User: The target is a toxin from Candidatus Shapirobacteria.

Target sequence: MKFEPLNFQWDEGNQNKNWQKHQVSKTESEEIFFDNYKIVINDFLHSDKEKRWILFGKTKQKRILYTVFTIRKKIIRIISARDANKKEKKLYEKKARNSKIQK

Starting nanobody, numbered sequentially: QVQLQESGGGLVQAGGSLRLSCTTSGRTDDPLVLSWFRQAPGEEREFVGAIDTLWGRTDYADSVKGRFTISRDNAKNTFYLQMNSLKTEDTAVYYCAAEPIIVPIGEEAPYYWGQGTQVTVSS

Modelled complex:
Amino acid sequence: MKFEPLNFQWDEGNQNKNWQKHQVSKTESEEIFFDNYKIVINDFLHSDKEKRWILFGKTKQKRILYTVFTIRKKIIRIISARDANKKEKKLYEKKARNSKIQK
Amino acid sequence: QVQLQESGGGLVQAGGSLRLSCTTSGRTDDPLVLSWFRQAPGEEREFVGAIDTLWGRTDYADSVKGRFTISRDNAKNTFYLQMNSLKTEDTAVYYCAAEPIIVPIGEEAPYYWGQGTQVTVSS
């Protein structure tokens, strides 16, 4: 993905939700977008009006997050962020390991 | 990439049942969305249902909810469409499809398609 520079949208609808529900700060949810080993997934299960994306990324403190976001006019809006579960962590770790083995 | 082959199509009476199979090969280690589509003569291809290989989540078109079920057999690299309570409007060529879940942001994943299998529901 080539969002340069990356800008994030925060408002009353999303600014405190992830901290309250999952103890994920705004800073943590933003820093995973700069993880060189991040995994991005199209969120296919909603047929609908605004395209959503899922990102698995590691924070600077080594926390692996699952994050749902949208893009509006090249600005990232984070909808939700939580810790990755075991299966998601294994996917992230497998892909990160494979990326470190370069030709 | 991912190669797909459908089987199990045929002629069935209305009210009957039929199970389609789709065998996947190639790069099947990565998570995929596995889907069924159908196309009746003179119509556009229509989504029937999907399952993901990461979370096991399913989604179905409203026209088939409660009648059709998607399942997987990981050991055989095969996924299925169980079609029950078939109606004449279910007559179509059915296609299986796969889409990689992991894609670069801002890009659409390519669909990989099977060749299709005919399902004909007679009254």

Advisor: All structures and binding outcomes here are computed predictions, not assay measurements.

User: Does p.Arg57His with p.Ile102Val improve binding?

Advisor: No, it is a predicted regression. Originally, binder Arg57 rests against target Leu45, and binder Ile102 against target Ile39 and Lys95. Shorter side chains may reach these poorly, but the variant cannot be placed reliably enough to tell. The starting nanobody remains the working design.

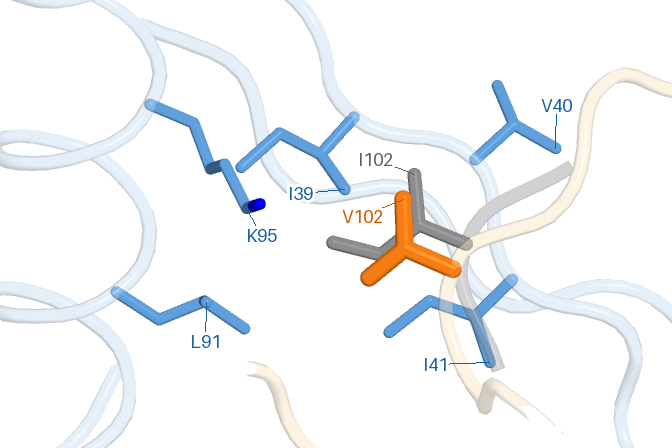
p.Ile102Val, with the old side chain gray, the new orange, and target residues including Ile39 and Lys95 blue. Throughout, dashed lines are the polar contacts of just the one model drawn; the text follows the consensus of the predictions, so the two can differ.

User: Does p.Leu54Phe bind more tightly or more loosely?

Advisor: More tightly, as modelled, and it becomes the working design. This CDR2 residue keeps its backbone hydrogen bond to target Lys87 and its packing against Lys87 and Leu91, while adding target Phe56 and Glu88. The larger ring probably fills this patch better.

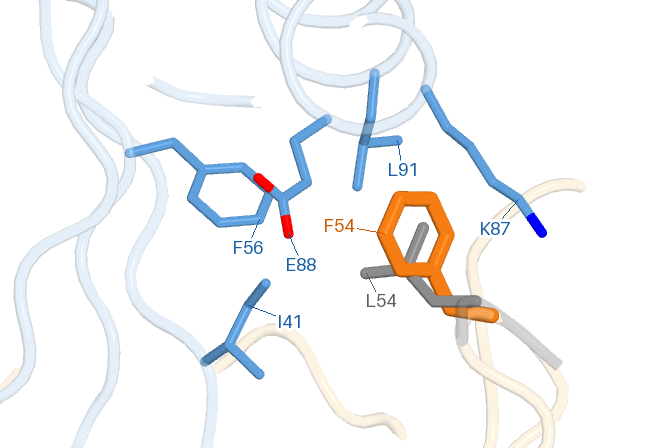
p.Leu54Phe beside target Phe56, Lys87, Glu88 and Leu91.

User: Say what p.Asp30Arg with p.Ile105Val does to the interaction.

Advisor: It loosens the predicted interaction. In CDR1, Arg30 gives up aspartate's salt bridge to target Lys95. In CDR3, Val105 merely grazes target Met1, whereas isoleucine nestles against Phe3, Val40 and Phe69. Either loss could matter.

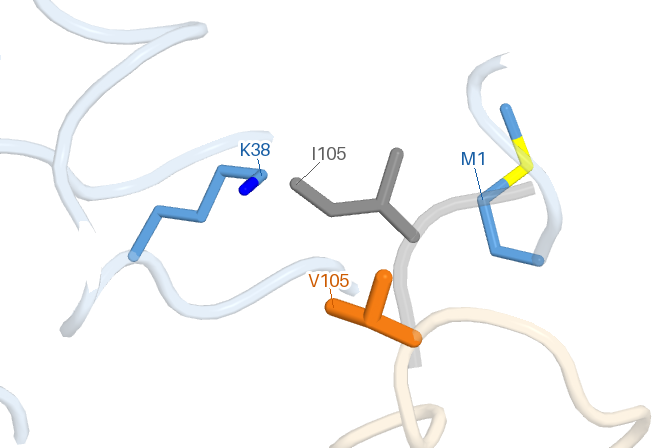
p.Ile105Val near target Met1 and Lys38, with the old binder overlaid on the new pose.

User: Is binding diminished by p.Ile102Trp with p.Ile105Val?

Advisor: Yes, predicted binding is diminished. Binder Trp102 leaves target Ile39 for Ile41, Phe56 and Leu91, keeping Lys95, while binder Val105 holds only target Val40. Both Val105 variants fare worse, suggesting isoleucine's extra carbon matters, though neither isolates it.

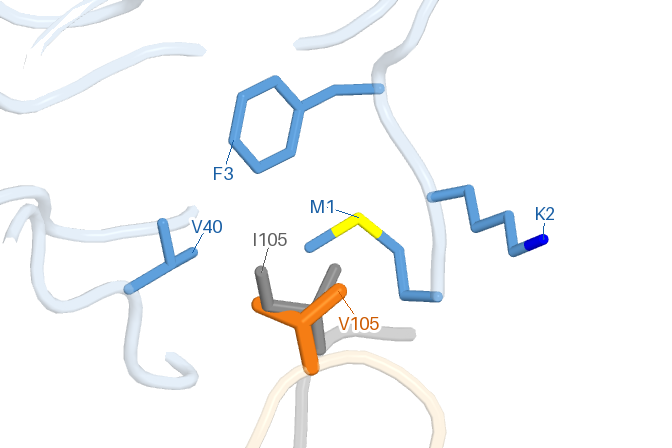
p.Ile105Val near target Phe3 and Val40, with the old binder overlaid on the new pose.

User: Is p.Asp30Trp with p.Ile101Arg an improvement?

Advisor: Yes, a predicted improvement, and both join the working design. Trp30 trades the salt bridge for broad contact along the target helix, at Leu91, Lys94, Lys95 and Asn98. Binder Arg101 keeps its contact with target Ile41 and backbone pairing with Asn42, adding Phe44 and another hydrogen bond to Asn42. The mutations' contributions cannot be separated here.

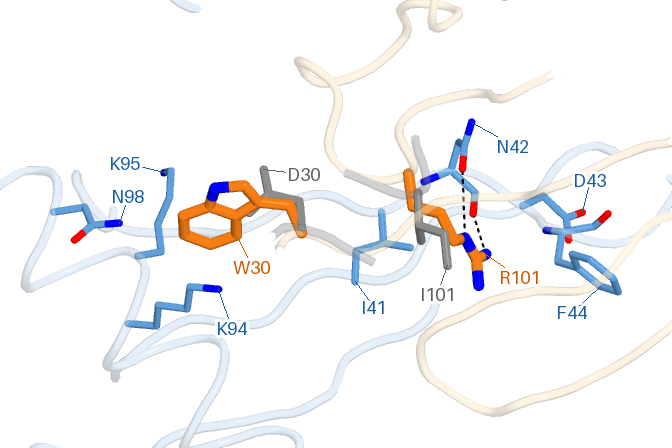
p.Ile101Arg and p.Asp30Trp with target Ile41, Asn42, Phe44, Lys94, Lys95 and Asn98.

User: Is binding tighter or looser with p.Asp52Ser and p.Pro104Leu?

Advisor: Far looser, by prediction. Binder Ser52 loses aspartate's contact with target Phe44, and binder Leu104 loses proline's faint touch on target Met1. These modest changes hardly explain the drop; perhaps proline's rigidity helps shape CDR3.

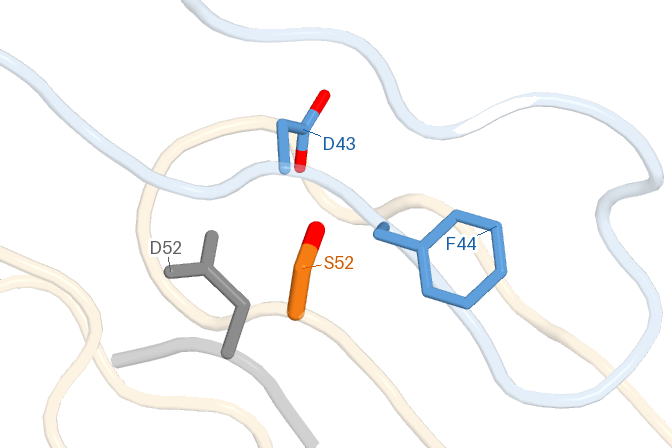
p.Asp52Ser beside target Asp43 and Phe44.

User: What does p.Glu99Arg do to the interaction?

Advisor: Nothing notable; the modelled interaction holds. Like glutamate, this CDR3 arginine hydrogen-bonds to target Asn42. It also engages target Phe44, but binder Asp52, Arg57 and Asp59 lose that residue, possibly cancelling the gain. The working design is unchanged.

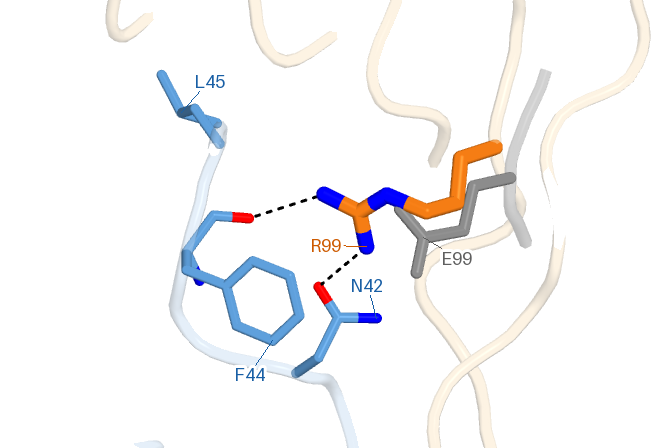
p.Glu99Arg beside target Asn42, Phe44 and Leu45.

User: Does p.Glu99Arg with p.Arg101Met diminish binding?

Advisor: No, predicted binding is enhanced, and both are carried forward. Met101 retains target Ile41 and the backbone pairing with Asn42, while binder Arg99 only brushes target Asn42 and Phe44. Binder Phe54 regains target Phe56, and binder Arg57 regains target Leu45 and a salt bridge to Asp43. Since Arg99 alone is neutral, methionine appears responsible, at least in its company, perhaps by better suiting the hydrophobic Ile41.

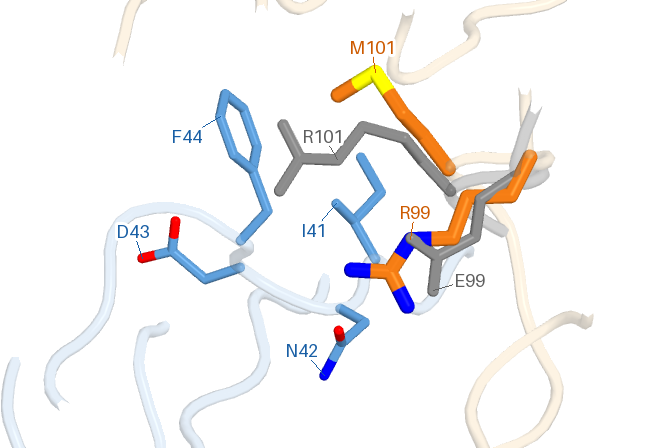
p.Arg101Met and p.Glu99Arg beside target Ile41, Asn42 and Phe44.

User: Does p.Asp29Gln with p.Thr58Tyr improve binding?

Advisor: No, computed binding is neither better nor worse, and neither is kept. Binder residue 29 still bonds to target Lys94 through its backbone, which needs no particular side chain. Binder residue 58 only skims target Leu45 either way.

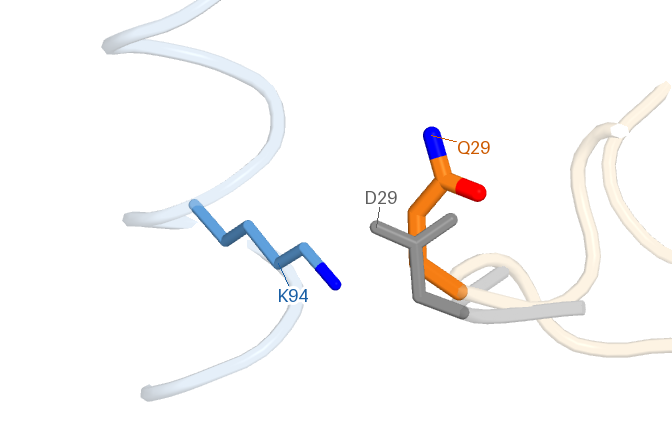
p.Asp29Gln beside target Lys94.

User: Does p.Trp30Asp with p.Glu107Gln bind more tightly or more loosely?

Advisor: Neither; it is expected to bind about as well, so the working design stands. Asp30 restores the salt bridge to target Lys95, plausibly offsetting tryptophan's lost packing. In CDR3, Gln107 loses a backbone hydrogen bond to target Trp53, leaving only glancing contacts.

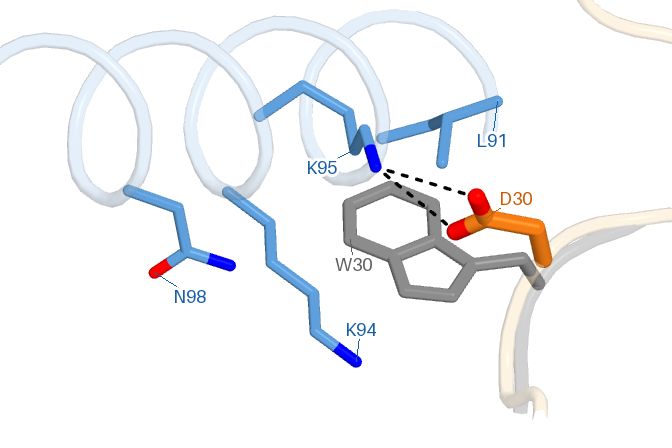
p.Trp30Asp beside target Leu91, Lys94, Lys95 and Asn98.

User: Say what p.Asp59Ile with p.Glu108Trp does.

Advisor: Nothing notable; the predicted interaction holds, and neither is adopted. Binder Ile59 meets target Phe44 and Leu45, as aspartate does. Binder Trp108 exchanges a salt bridge with target Lys51 for packing across Asn42, Phe44, Ser47, Lys51 and Trp53, apparently an even trade.

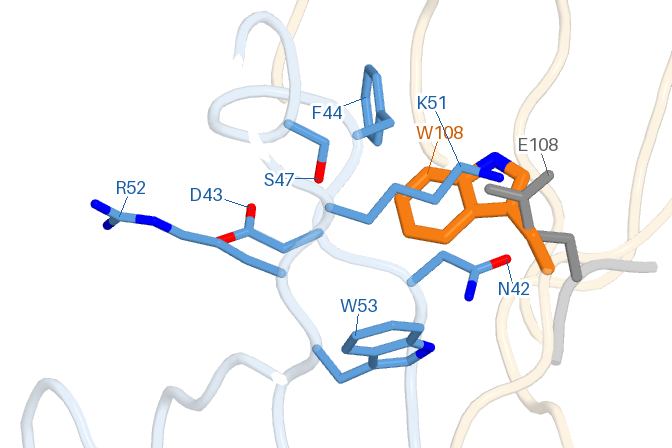
p.Glu108Trp among target Asn42, Phe44, Ser47, Lys51 and Trp53.

User: Is binding diminished by p.Trp30Asp with p.Pro100Gly?

Advisor: No, it is predicted to stay level, and the working design remains. Asp30 again replaces helix packing with a salt bridge to target Lys95. Neither proline nor glycine at binder position 100 makes lasting contact with the target.

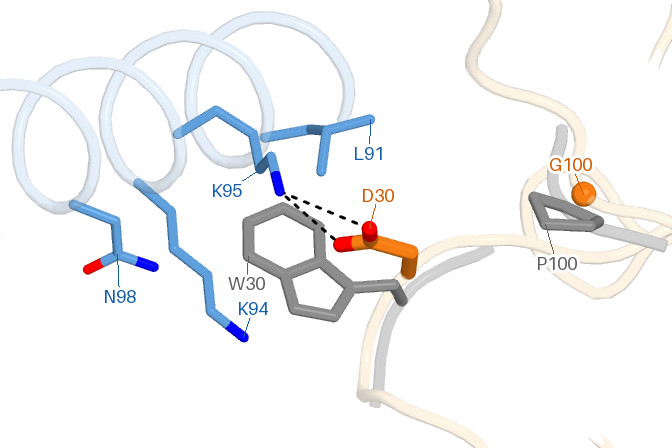
p.Trp30Asp and p.Pro100Gly with target Leu91, Lys94, Lys95 and Asn98.

User: Is p.Ile102Met an improvement?

Advisor: No, modelled binding is about the same, so isoleucine stays. Methionine preserves the contact with target Ile39 and adds Lys95, suggesting either hydrophobic chain serves here.

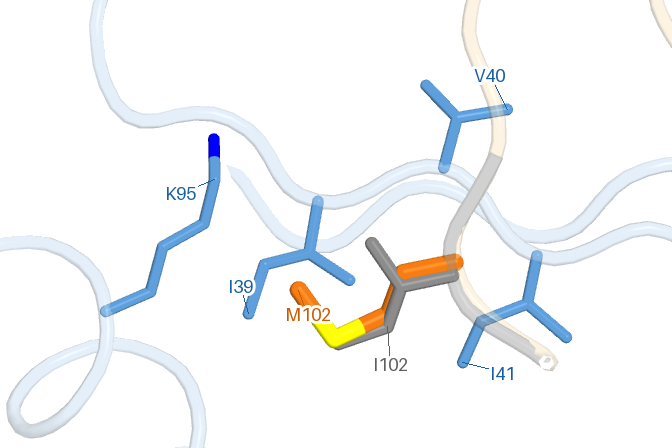
p.Ile102Met beside target Ile39 and Lys95.

User: Does p.Met101Trp bind more tightly or more loosely?

Advisor: More loosely, the prediction says. Tryptophan still touches target Ile41 and reaches Leu91, but the backbone pairing with Asn42 disappears. Binder Trp30, Phe54 and Trp55 also lose some packing, so the bulky ring probably crowds the interface.

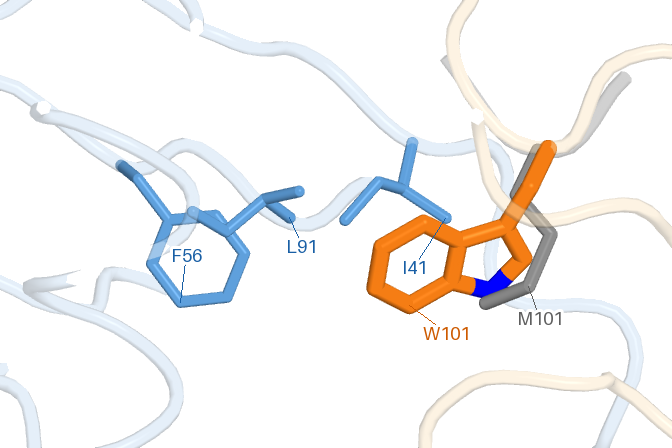
p.Met101Trp beside target Ile41, Phe56 and Leu91.

User: What does p.Phe54Tyr with p.Arg99Ile do to the interaction?

Advisor: It greatly loosens the predicted interaction. Tyr54 keeps phenylalanine's contacts and adds hydrogen bonds to the target backbone at Lys87 and Glu88. Binder Ile99 loses arginine's light touch on target Asn42 and Phe44, and binder Ala50 and Asp52 also part from Phe44. Burying a hydroxyl or disturbing the Phe44 site might be costly, but the contacts do not clearly explain so large a fall.

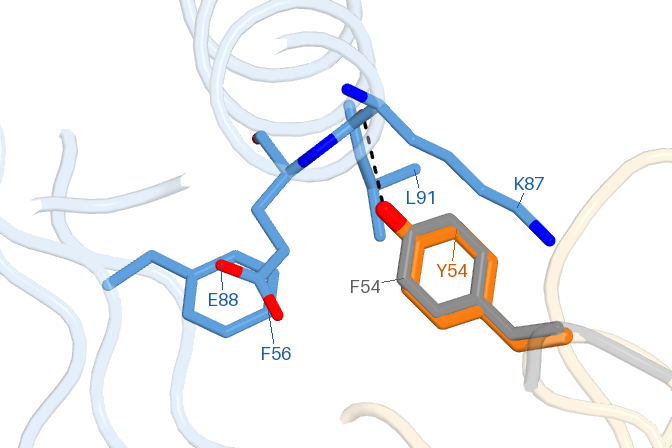
p.Phe54Tyr beside target Phe56, Lys87, Glu88 and Leu91.

User: Is binding diminished by p.Asp29Trp with p.Trp55Phe?

Advisor: Yes, computed binding is diminished. Binder Phe55 keeps target Ile54, Phe56 and Tyr66 but loses Ile41 and, lacking tryptophan's ring NH, the hydrogen bond to Glu88. Binder Trp29 loses the backbone bond to target Lys94, and neighbouring Trp30 sheds most of its helix contact. Either mutation could be responsible.

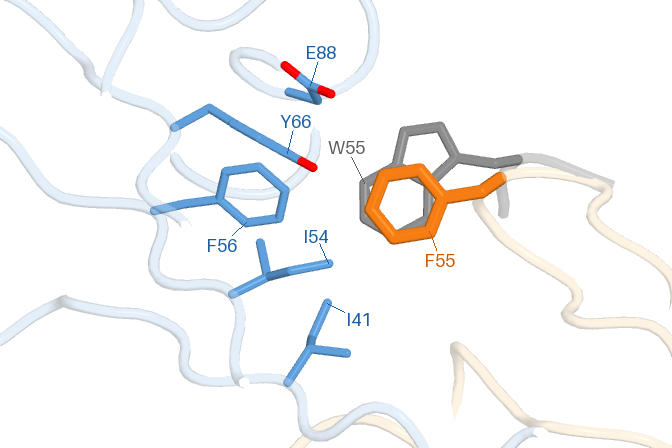
p.Trp55Phe among target Ile41, Ile54, Phe56, Tyr66 and Glu88.

User: Which design is best overall?

Advisor: The working design carrying p.Asp30Trp, p.Leu54Phe, p.Glu99Arg and p.Ile101Met, which is predicted to bind far better than the start.

Its sequence: QVQLQESGGGLVQAGGSLRLSCTTSGRTDWPLVLSWFRQAPGEEREFVGAIDTFWGRTDYADSVKGRFTISRDNAKNTFYLQMNSLKTEDTAVYYCAARPMIVPIGEEAPYYWGQGTQVTVSS

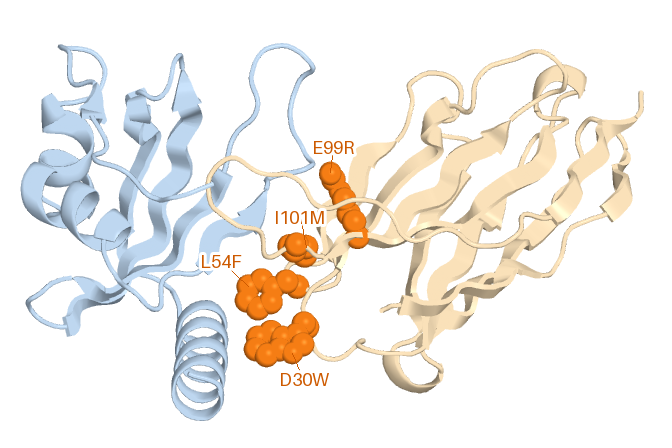
The whole final complex, target pale blue and binder pale orange, with side chains differing from the start as orange spheres.

User: What does this target want from a binder?

Advisor: The predictions favor a CDR3 whose residues 101 and 103 pair backbone to backbone with target Asn42 and Val40. Medium-sized hydrophobic side chains suit this stretch: methionine at 101, isoleucine or methionine at 102, and probably isoleucine at 105.

In CDR2, they favor Phe54 and Trp55 against the patch around target Phe56 and Glu88, with binder Ala50, Asp52 and Asp59 surrounding target Phe44. Binder position 30 appears to accept either tryptophan along the target helix or aspartate paired with its Lys95.

They argue against tryptophan at 101. Less certainly, because these mutations come paired with others, they disfavor Arg30, Val105 and Phe55 in the binder. The largest predicted losses come from Ser52 with Leu104, and Tyr54 with Ile99. Extra contacts alone, as with Trp108, need not strengthen predicted binding.